# Tuning an antibody against GpW, mutation by mutation

The target is the GpW protein of Desulfoluna spongiiphila: MAYTQDDLSAVQTAIISLATGKRVVRVMLSSGKTIEYDTAGLKDLKTLRSEIQAELNAAAGKRRFFRTVTSKGL

The starting antibody Fv, with heavy (HC) and light (LC) chains each numbered sequentially: VH: DVKLVESGGGLVKLGGSLKLSCAASGFTFSDYSMSWVRQTPEKRLELVATIGSDGKITYHPDTMKGRFTISRDNAKNTLYLQMSSLKSEDTALYYCARFSISPDYFEAYWGQGTTLTVSS VL: DVVMTQTPLSLPVSLGDPASISCRSSQSFVDVNGNTNIHWYLQKPGQSPKLLIYKVSNRDSGVPDKFSGSGSGTDFTLKISRVEAEDQGVYFCSQQFGFLTTFGGGTKLEIK

Backbone model:
Amino acid sequence: MAYTQDDLSAVQTAIISLATGKRVVRVMLSSGKTIEYDTAGLKDLKTLRSEIQAELNAAAGKRRFFRTVTSKGL
Amino acid sequence: DVKLVESGGGLVKLGGSLKLSCAASGFTFSDYSMSWVRQTPEKRLELVATIGSDGKITYHPDTMKGRFTISRDNAKNTLYLQMSSLKSEDTALYYCARFSISPDYFEAYWGQGTTLTVSS
Amino acid sequence: DVVMTQTPLSLPVSLGDPASISCRSSQSFVDVNGNTNIHWYLQKPGQSPKLLIYKVSNRDSGVPDKFSGSGSGTDFTLKISRVEAEDQGVYFCSQQFGFLTTFGGGTKLEIK
């Protein structure tokens, strides 16, 4: 399942919750997948944020490319 | 033009319940996360809850958990806030808001608010 | 919890004088794009908050250039180069990180 902007927002919220005093956070993604992180897992959570952001950026580029091609080529 | 119109506020007794509504127009409602923000009589602004664009993911600050539930109906372009176990400190002006972040910009739209007064 | 501390809480200013409002966040935030999502609002009496400055230093559309924002890390400042009567109201700093939005306590600016 592709990541969404809501997934990015949920992960960003979890990162700040851990950074500001929560010992454990539970992240629910739009897929329904739930992942639990503690403070030792903060790096892994930031890695997930980067992965989600990269996928969203790539999808935005693909939609822009497909719109351009459809307007001209099809 | 983005337009957010809150309704459902009023006078409620301690421990009571109330459901607020926000009618949205002028944008594709299902594309955006939405928030409730309240303003206390002392003029402090506090996030009450945020809900993702399709309604699957919600966030409530710890002080609001268990008493307030945000929801949305994308077919009706309507945001909701169900409030229960109301306390005197819940007396506030409740705003519906859309906060939209992108890499290059930020947008903020606020309704006019609906007032909740909690009385003993 | 993220705490946003605004100073001063009350800011009486003579007409035409400059004004400066400080906002300090308990936590430094930079997103994956290198942006800091610190925003400034003005709430005039009887109105909803209106965005002035977004992402530290960017003026919202229609905001006069007498308003400027600056800062980095945890310390942020809103400056008004010359205060006029229509600038009166309560100024809020805000930080957004994911679904979380936090607000400073507000600064009431009045012409003395």
């Amino acid at each position: 399942m592709a990541y969404t902007q809501d997934d990015l927002s949920a992960v960003q919220t979890a990162i700040i919750s851990l950074a500001t005093g929560k010992r454990v956070v539970r992240v629910m993604l739009s897929s329904g997948k739930t992942i639990e992180y503690d403070t030792a897992g903060l790096k892994d959570l930031k890695t997930l944020r980067s992965e989600i952001q990269a996928e969203l950026n790539a999808a935005a580029g693909k939609r822009r490319f497909f719109r351009t091609v459809t307007s001209k080529g099809l | 033009d983005v337009k957010l119109v809150e309704s459902g506020g009023g006078l409620v007794k301690l421990g009571g319940s109330l459901k607020l509504s926000c009618a949205a127009s002028g944008f594709t409602f299902s594309d955006y996360s939405m928030s409730w923000v309240r303003q206390t009589p002392e003029k402090r602004l506090e996030l009450v809850a945020t809900i993702g664009s399709d309604g699957k993911i919600t966030y409530h600050p710890d002080t609001m958990k268990g008493r307030f539930t945000i929801s949305r109906d994308n077919a009706k372009n309507t945001l909701y806030l169900q409030m229960s176990s109301l306390k005197s400190e819940d007396t506030a002006l409740y705003y519906c808001a859309r906060f939209s972040i992108s890499p290059d910009y930020f947008e903020a739209y606020w309704g006019q608010g609906t007032t909740l007064t909690v009385s003993s | 919890d993220v705490v946003m501390t605004q100073t001063p809480l009350s800011l009486p200013v003579s007409l035409g004088d400059p004004a400066s409002i400080s906002c300090r966040s308990s936590q430094s935030f930079v997103d994956v794009n290198g942006n800091t999502n610190i925003h400034w609002y003005l709430q005039k009496p009887g109105q909803s908050p209106k965005l002035l400055i977004y992402k530290v230093s960017n003026r919202d559309s229609g905001v006069p250039d007498k308003f400027s924002g600056s800062g980095s890390g945890t310390d942020f400042t809103l400056k008004i180069s010359r205060v006029e009567a229509e600038d009166q109201g309560v100024y809020f700093c805000s930080q957004q990180f994911g679904f979380l939005t936090t607000f400073g306590g507000g600064t009431k600016l009045e012409i003395k």

All structures and binding effects here come from computation rather than experiment.

## Round 1

Problem: What does HC Lys56Tyr do in CDR-H2?

Solution: It is predicted to bind worse. The lysine only grazes target Met28 and Ser30, while the tyrosine rests against Ser30. That closer contact does not explain the loss. The starting sequence remains the working design.

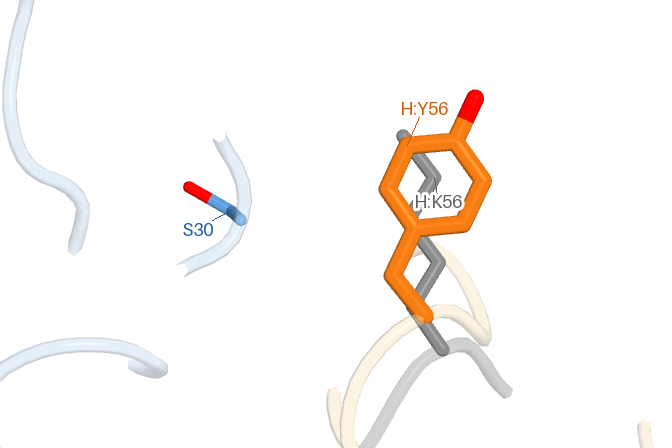
HC Lys56Tyr beside target Ser30, with the old side chain gray, the new one orange and the target blue. In every panel, a dashed line is a polar contact in that particular model; only those that persist from model to model count as bonds in the text.

## Round 2

Problem: How does CDR-L3 respond to LC Gly98Phe?

Solution: The mutation is predicted to be severely damaging. The glycine lightly touches target Ser9, Gln12 and Thr13, and with phenylalanine no reliable binding mode emerges. There is probably no room for a ring so near the helix.

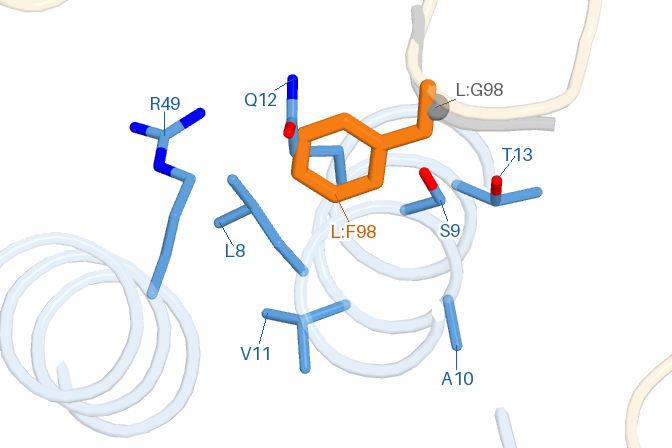
LC Gly98Phe overlaid on the earlier pose, near target Ser9, Gln12 and Thr13.

## Round 3

Problem: What about LC Phe29Val + Gly98Asn, spanning CDR-L1 and CDR-L3?

Solution: The pair is predicted to bind far more weakly. LC Phe29 had rested on target Ile16, but the variant cannot be placed with confidence. Reduced hydrophobic cover, crowding at LC 98 or both could be responsible.

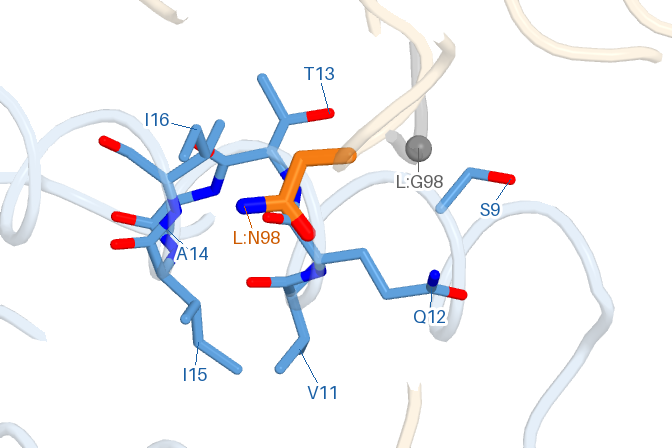
LC Gly98Asn overlaid on the earlier pose, near target Ser9, Gln12, Thr13 and Ile16.

## Round 4

Problem: How does LC Val30Leu + Val32Gly fare in CDR-L1?

Solution: It is predicted to bind better and becomes the working design. LC Val30 had no stable contact, whereas Leu30 hydrogen-bonds through its backbone to target Arg49. LC Gly32 gives up the valine's packing on target Arg49 and Gln53, but neighboring LC Asn33 now lies against target Gln53 and hydrogen-bonds to Asn57. A small, flexible glycine may let the loop settle along this helix.

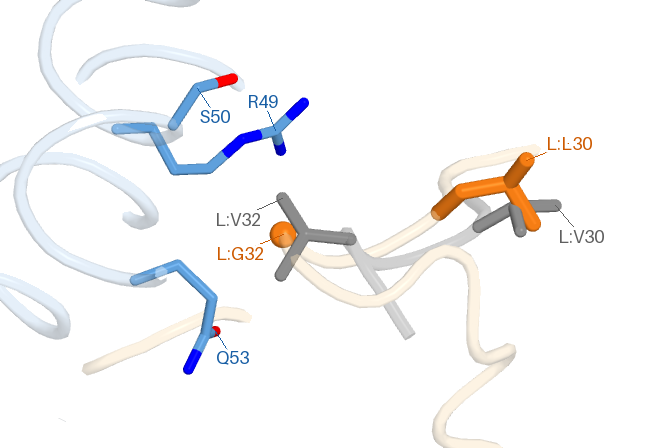
LC Val30Leu + Val32Gly with target Arg49, Ser50 and Gln53.

## Round 5

Problem: What happens when LC Gly32Val restores the valine, leaving LC Leu30 in place?

Solution: The predicted effect is negative. Valine regains its packing on target Arg49 and Gln53, but LC Asn33 loses both new contacts. This isolates a contribution from the glycine, which stays: it seems to matter for what it allows its neighbor to do.

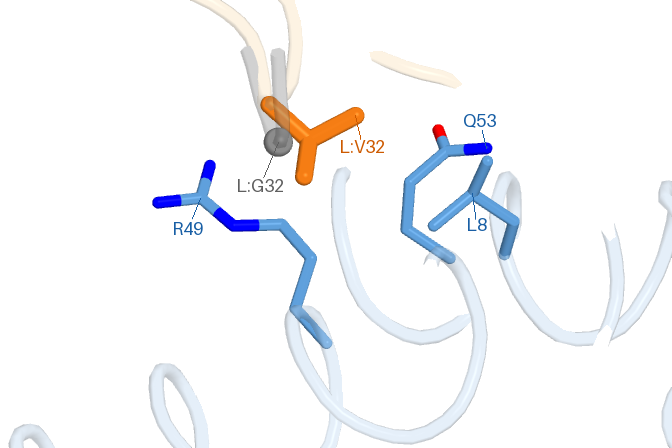
LC Gly32Val with target Leu8, Arg49 and Gln53.

## Round 6

Problem: What is the effect of LC Asn33Lys, one position along?

Solution: It is expected to reduce affinity. Lysine merely brushes target Gln53, and the hydrogen bond to Asn57 disappears. A short amide, able to both donate and accept hydrogen bonds, likely suits these neutral polar partners better than a long, charged chain.

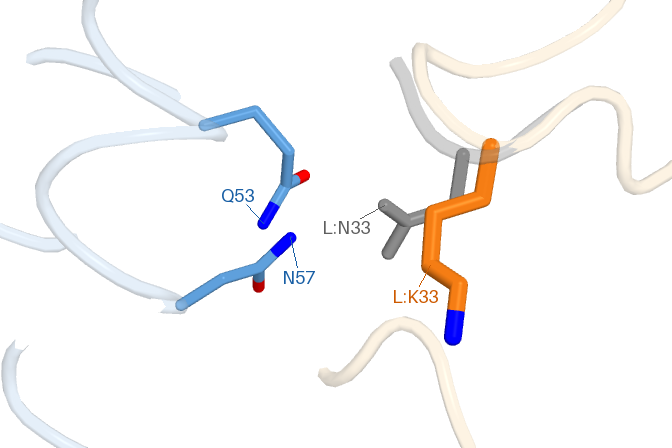
LC Asn33Lys with target Gln53 and Asn57.

## Round 7

Problem: What if LC Gly32Tyr + Gly98Ser gives two glycines side chains?

Solution: The variant is predicted to bind much worse. Both glycines skimmed the target's helices, and without them the modelled complex is uncertain. Either change could crowd the interface, so we cannot tell whether serine alone would fit.

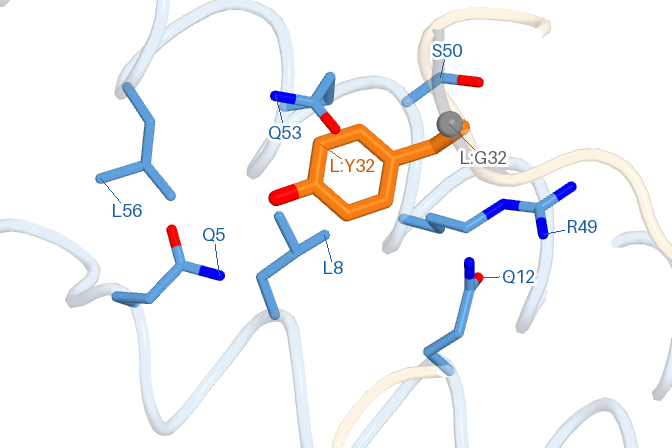
LC Gly32Tyr overlaid on the earlier pose, near target Gln12, Arg49 and Gln53.

## Round 8

Problem: How does LC Leu100Pro play out in CDR-L3?

Solution: The predicted effect is strongly negative. The leucine makes only glancing contact with target Thr13 and Ile16, yet the proline variant has no dependable pose. Proline restricts the backbone and lacks an amide hydrogen, so it may distort the loop.

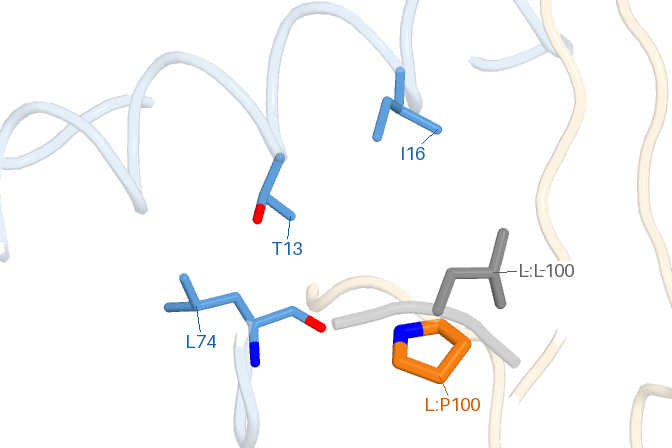
LC Leu100Pro with target Thr13, Ile16 and Leu74.

## Round 9

Problem: What follows when LC Phe29Asn + Phe99Ser swaps two rings for small polar groups?

Solution: Affinity is expected to fall sharply. In the working design, LC Phe29 covers target Gln12, Ile15 and Ile16, while LC Phe99 lies across target Asp6, Ser9 and Ala10 and bonds through its backbone to Thr13. The variant finds no convincing placement, plausibly because so much packing surface is gone, though the two mutations cannot be separated.

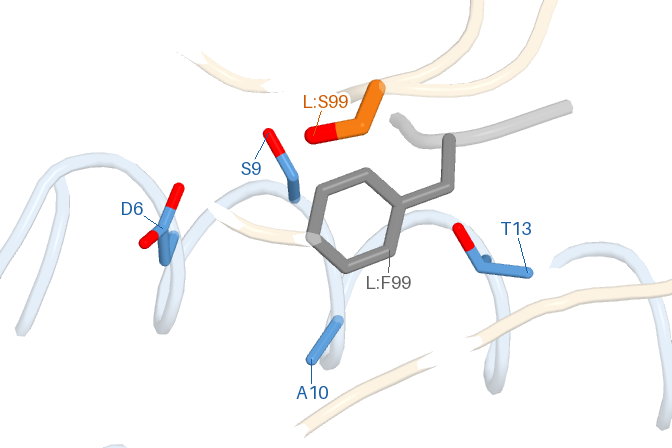
LC Phe99Ser overlaid on the earlier pose, with target Asp6, Ser9, Ala10 and Thr13.

## Round 10

Problem: Does LC Asp31Thr in CDR-L1 change anything?

Solution: It is predicted to bind more weakly. The aspartate just reaches target Gln12 and Arg49, and threonine keeps no lasting contact. LC Leu30 also loses its bond to target Arg49, and LC Asn33 lets go of target Gln53 and Asn57. The aspartate may position the loop, perhaps helped by attraction to the arginine.

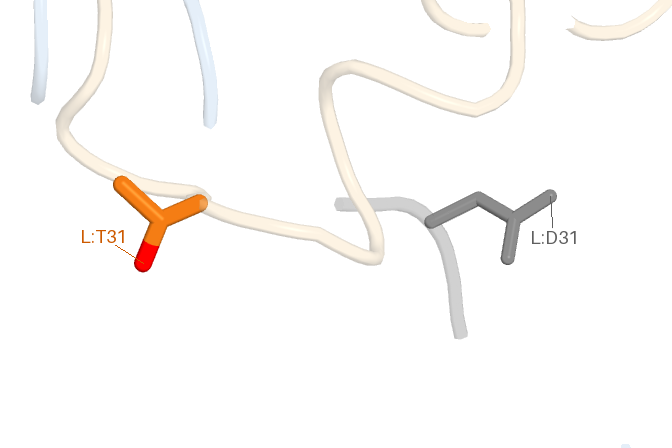
LC Asp31Thr with the old binder overlaid on the new pose and no target residue close enough to draw.

## Round 11

Problem: What comes of HC Asp54Lys, a charge reversal in CDR-H2?

Solution: It is expected to enhance affinity and joins the working design. The aspartate sat near target Asp6, placing two negative charges together. Lysine hardly contacts Asp6, so relief of repulsion is a likelier explanation than a new salt bridge. Elsewhere, LC Leu100 gains a backbone hydrogen bond to target Thr13, and HC Ile57 loses its packing on target Ala10.

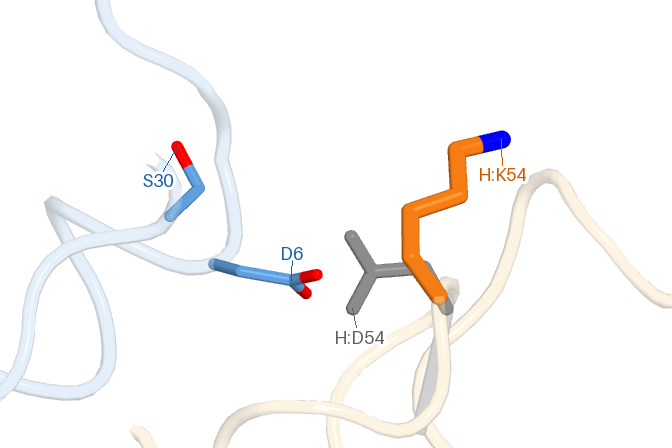
HC Asp54Lys with target Asp6 and Ser30.

## Round 12

Problem: How does the same loop take HC Ile57Trp?

Solution: The mutation is predicted to be damaging. Tryptophan keeps the isoleucine's contacts with target Asp6, Met28, Leu29 and Ser30, adds Ala10 and hydrogen-bonds to the Met28 backbone. Other binder residues gain packing on target Ile16, Ala19 and Asn57.

However, LC Asp1 loses its backbone bond to target Thr20, LC Gln27 leaves target Ile16, and LC Phe29 leaves target Ile15. The bulky ring may shift the whole antibody, costing more than it gains.

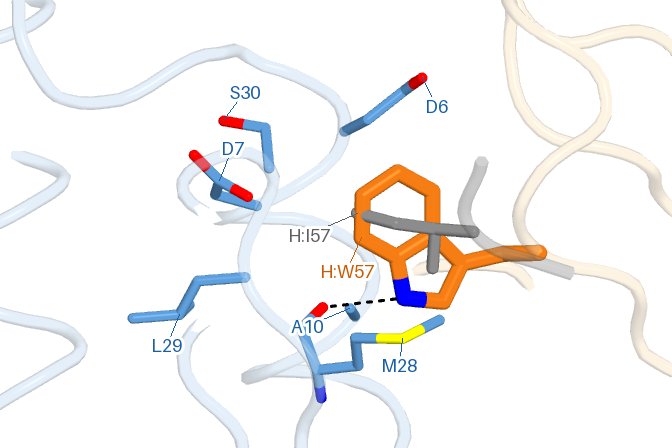
HC Ile57Trp with target Asp6, Ala10, Met28, Leu29 and Ser30.

## Round 13

Problem: What does LC Leu100Asp do to the working design?

Solution: It is predicted to bind far worse. The backbone bond to target Thr13 is lost, as are the contacts of HC Ile57 with target Asp6 and LC Gln27 with target Ile16, and the backbone pairing of LC Asp1 with target Thr20. LC Phe29 does gain target Ala19. A charge near hydrophobic target Ile16 may be costly to strip of water.

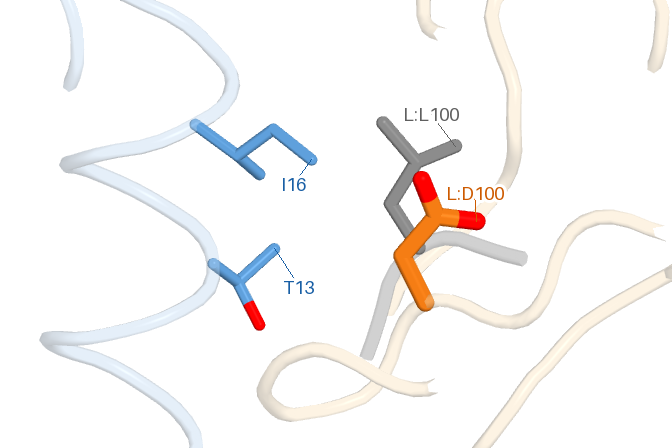
LC Leu100Asp with target Thr13 and Ile16.

## Round 14

Problem: Where does LC Phe29Ile + Gly32Asn lead?

Solution: It is expected to reduce affinity greatly. Isoleucine retains target Ile16 but not Gln12 or Ile15. Asparagine presses on target Arg49 and Gln53, as valine did, and LC Asn33 again loses its packing on Gln53. HC Ile57 also slips off target Met28, and LC Gln27 off target Ile16. Both mutations may contribute.

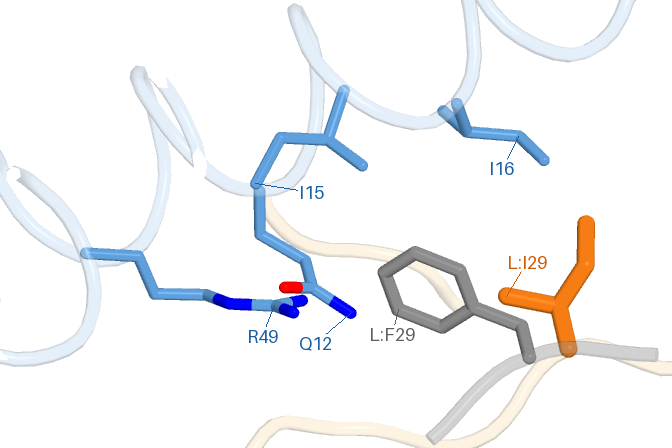
LC Phe29Ile with target Gln12, Ile15, Ile16 and Arg49.

## Round 15

Problem: How does LC Gly98Asp fare in CDR-L3?

Solution: It is predicted to be highly damaging. Glycine's light touch on target Ser9, Gln12 and Thr13 gives way to an unresolved binding mode. Lack of space would fit every replacement tried here, although only phenylalanine and aspartate are tested alone.

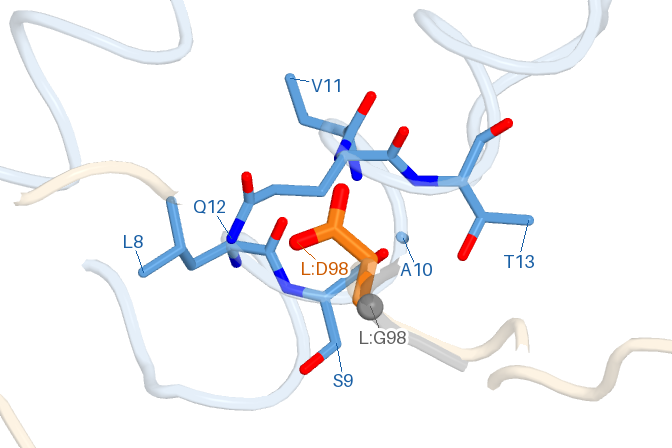
LC Gly98Asp overlaid on the earlier pose, near target Ser9, Gln12 and Thr13.

## What GpW wants from a binder

The best design carries LC Val30Leu + Val32Gly and HC Asp54Lys, and is predicted to bind far more tightly than the start.

Its sequence: VH: DVKLVESGGGLVKLGGSLKLSCAASGFTFSDYSMSWVRQTPEKRLELVATIGSKGKITYHPDTMKGRFTISRDNAKNTLYLQMSSLKSEDTALYYCARFSISPDYFEAYWGQGTTLTVSS VL: DVVMTQTPLSLPVSLGDPASISCRSSQSFLDGNGNTNIHWYLQKPGQSPKLLIYKVSNRDSGVPDKFSGSGSGTDFTLKISRVEAEDQGVYFCSQQFGFLTTFGGGTKLEIK

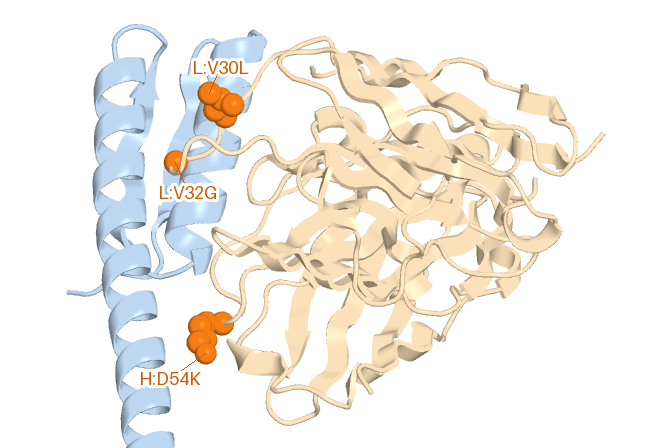
The final complex, with the target pale blue, the binder pale orange and the changed side chains as orange spheres.

The predictions favor aromatic cover along the target helix from Asp6 to Thr20, supplied by LC Phe29, Phe97 and Phe99 and HC Tyr59. Polar contacts complete the fit: the CDR-L3 backbone with target Thr13, HC Ser53 with target Asp6, LC Asp1 with target Thr20, and HC Asp62 with target Lys22.

Against target Arg49, Gln53 and Asn57, they favor the backbone bond of LC Leu30 and the short amide of LC Asn33, apparently supported by LC Asp31 and Gly32. Near target Asp6, they prefer lysine to aspartate at HC 54.

They argue against replacing the glycines at LC 32 and 98, putting proline or aspartate at LC 100, and adding large rings at HC 56 or 57. Extra contacts at one position are worth judging by what the rest of the interface gives up.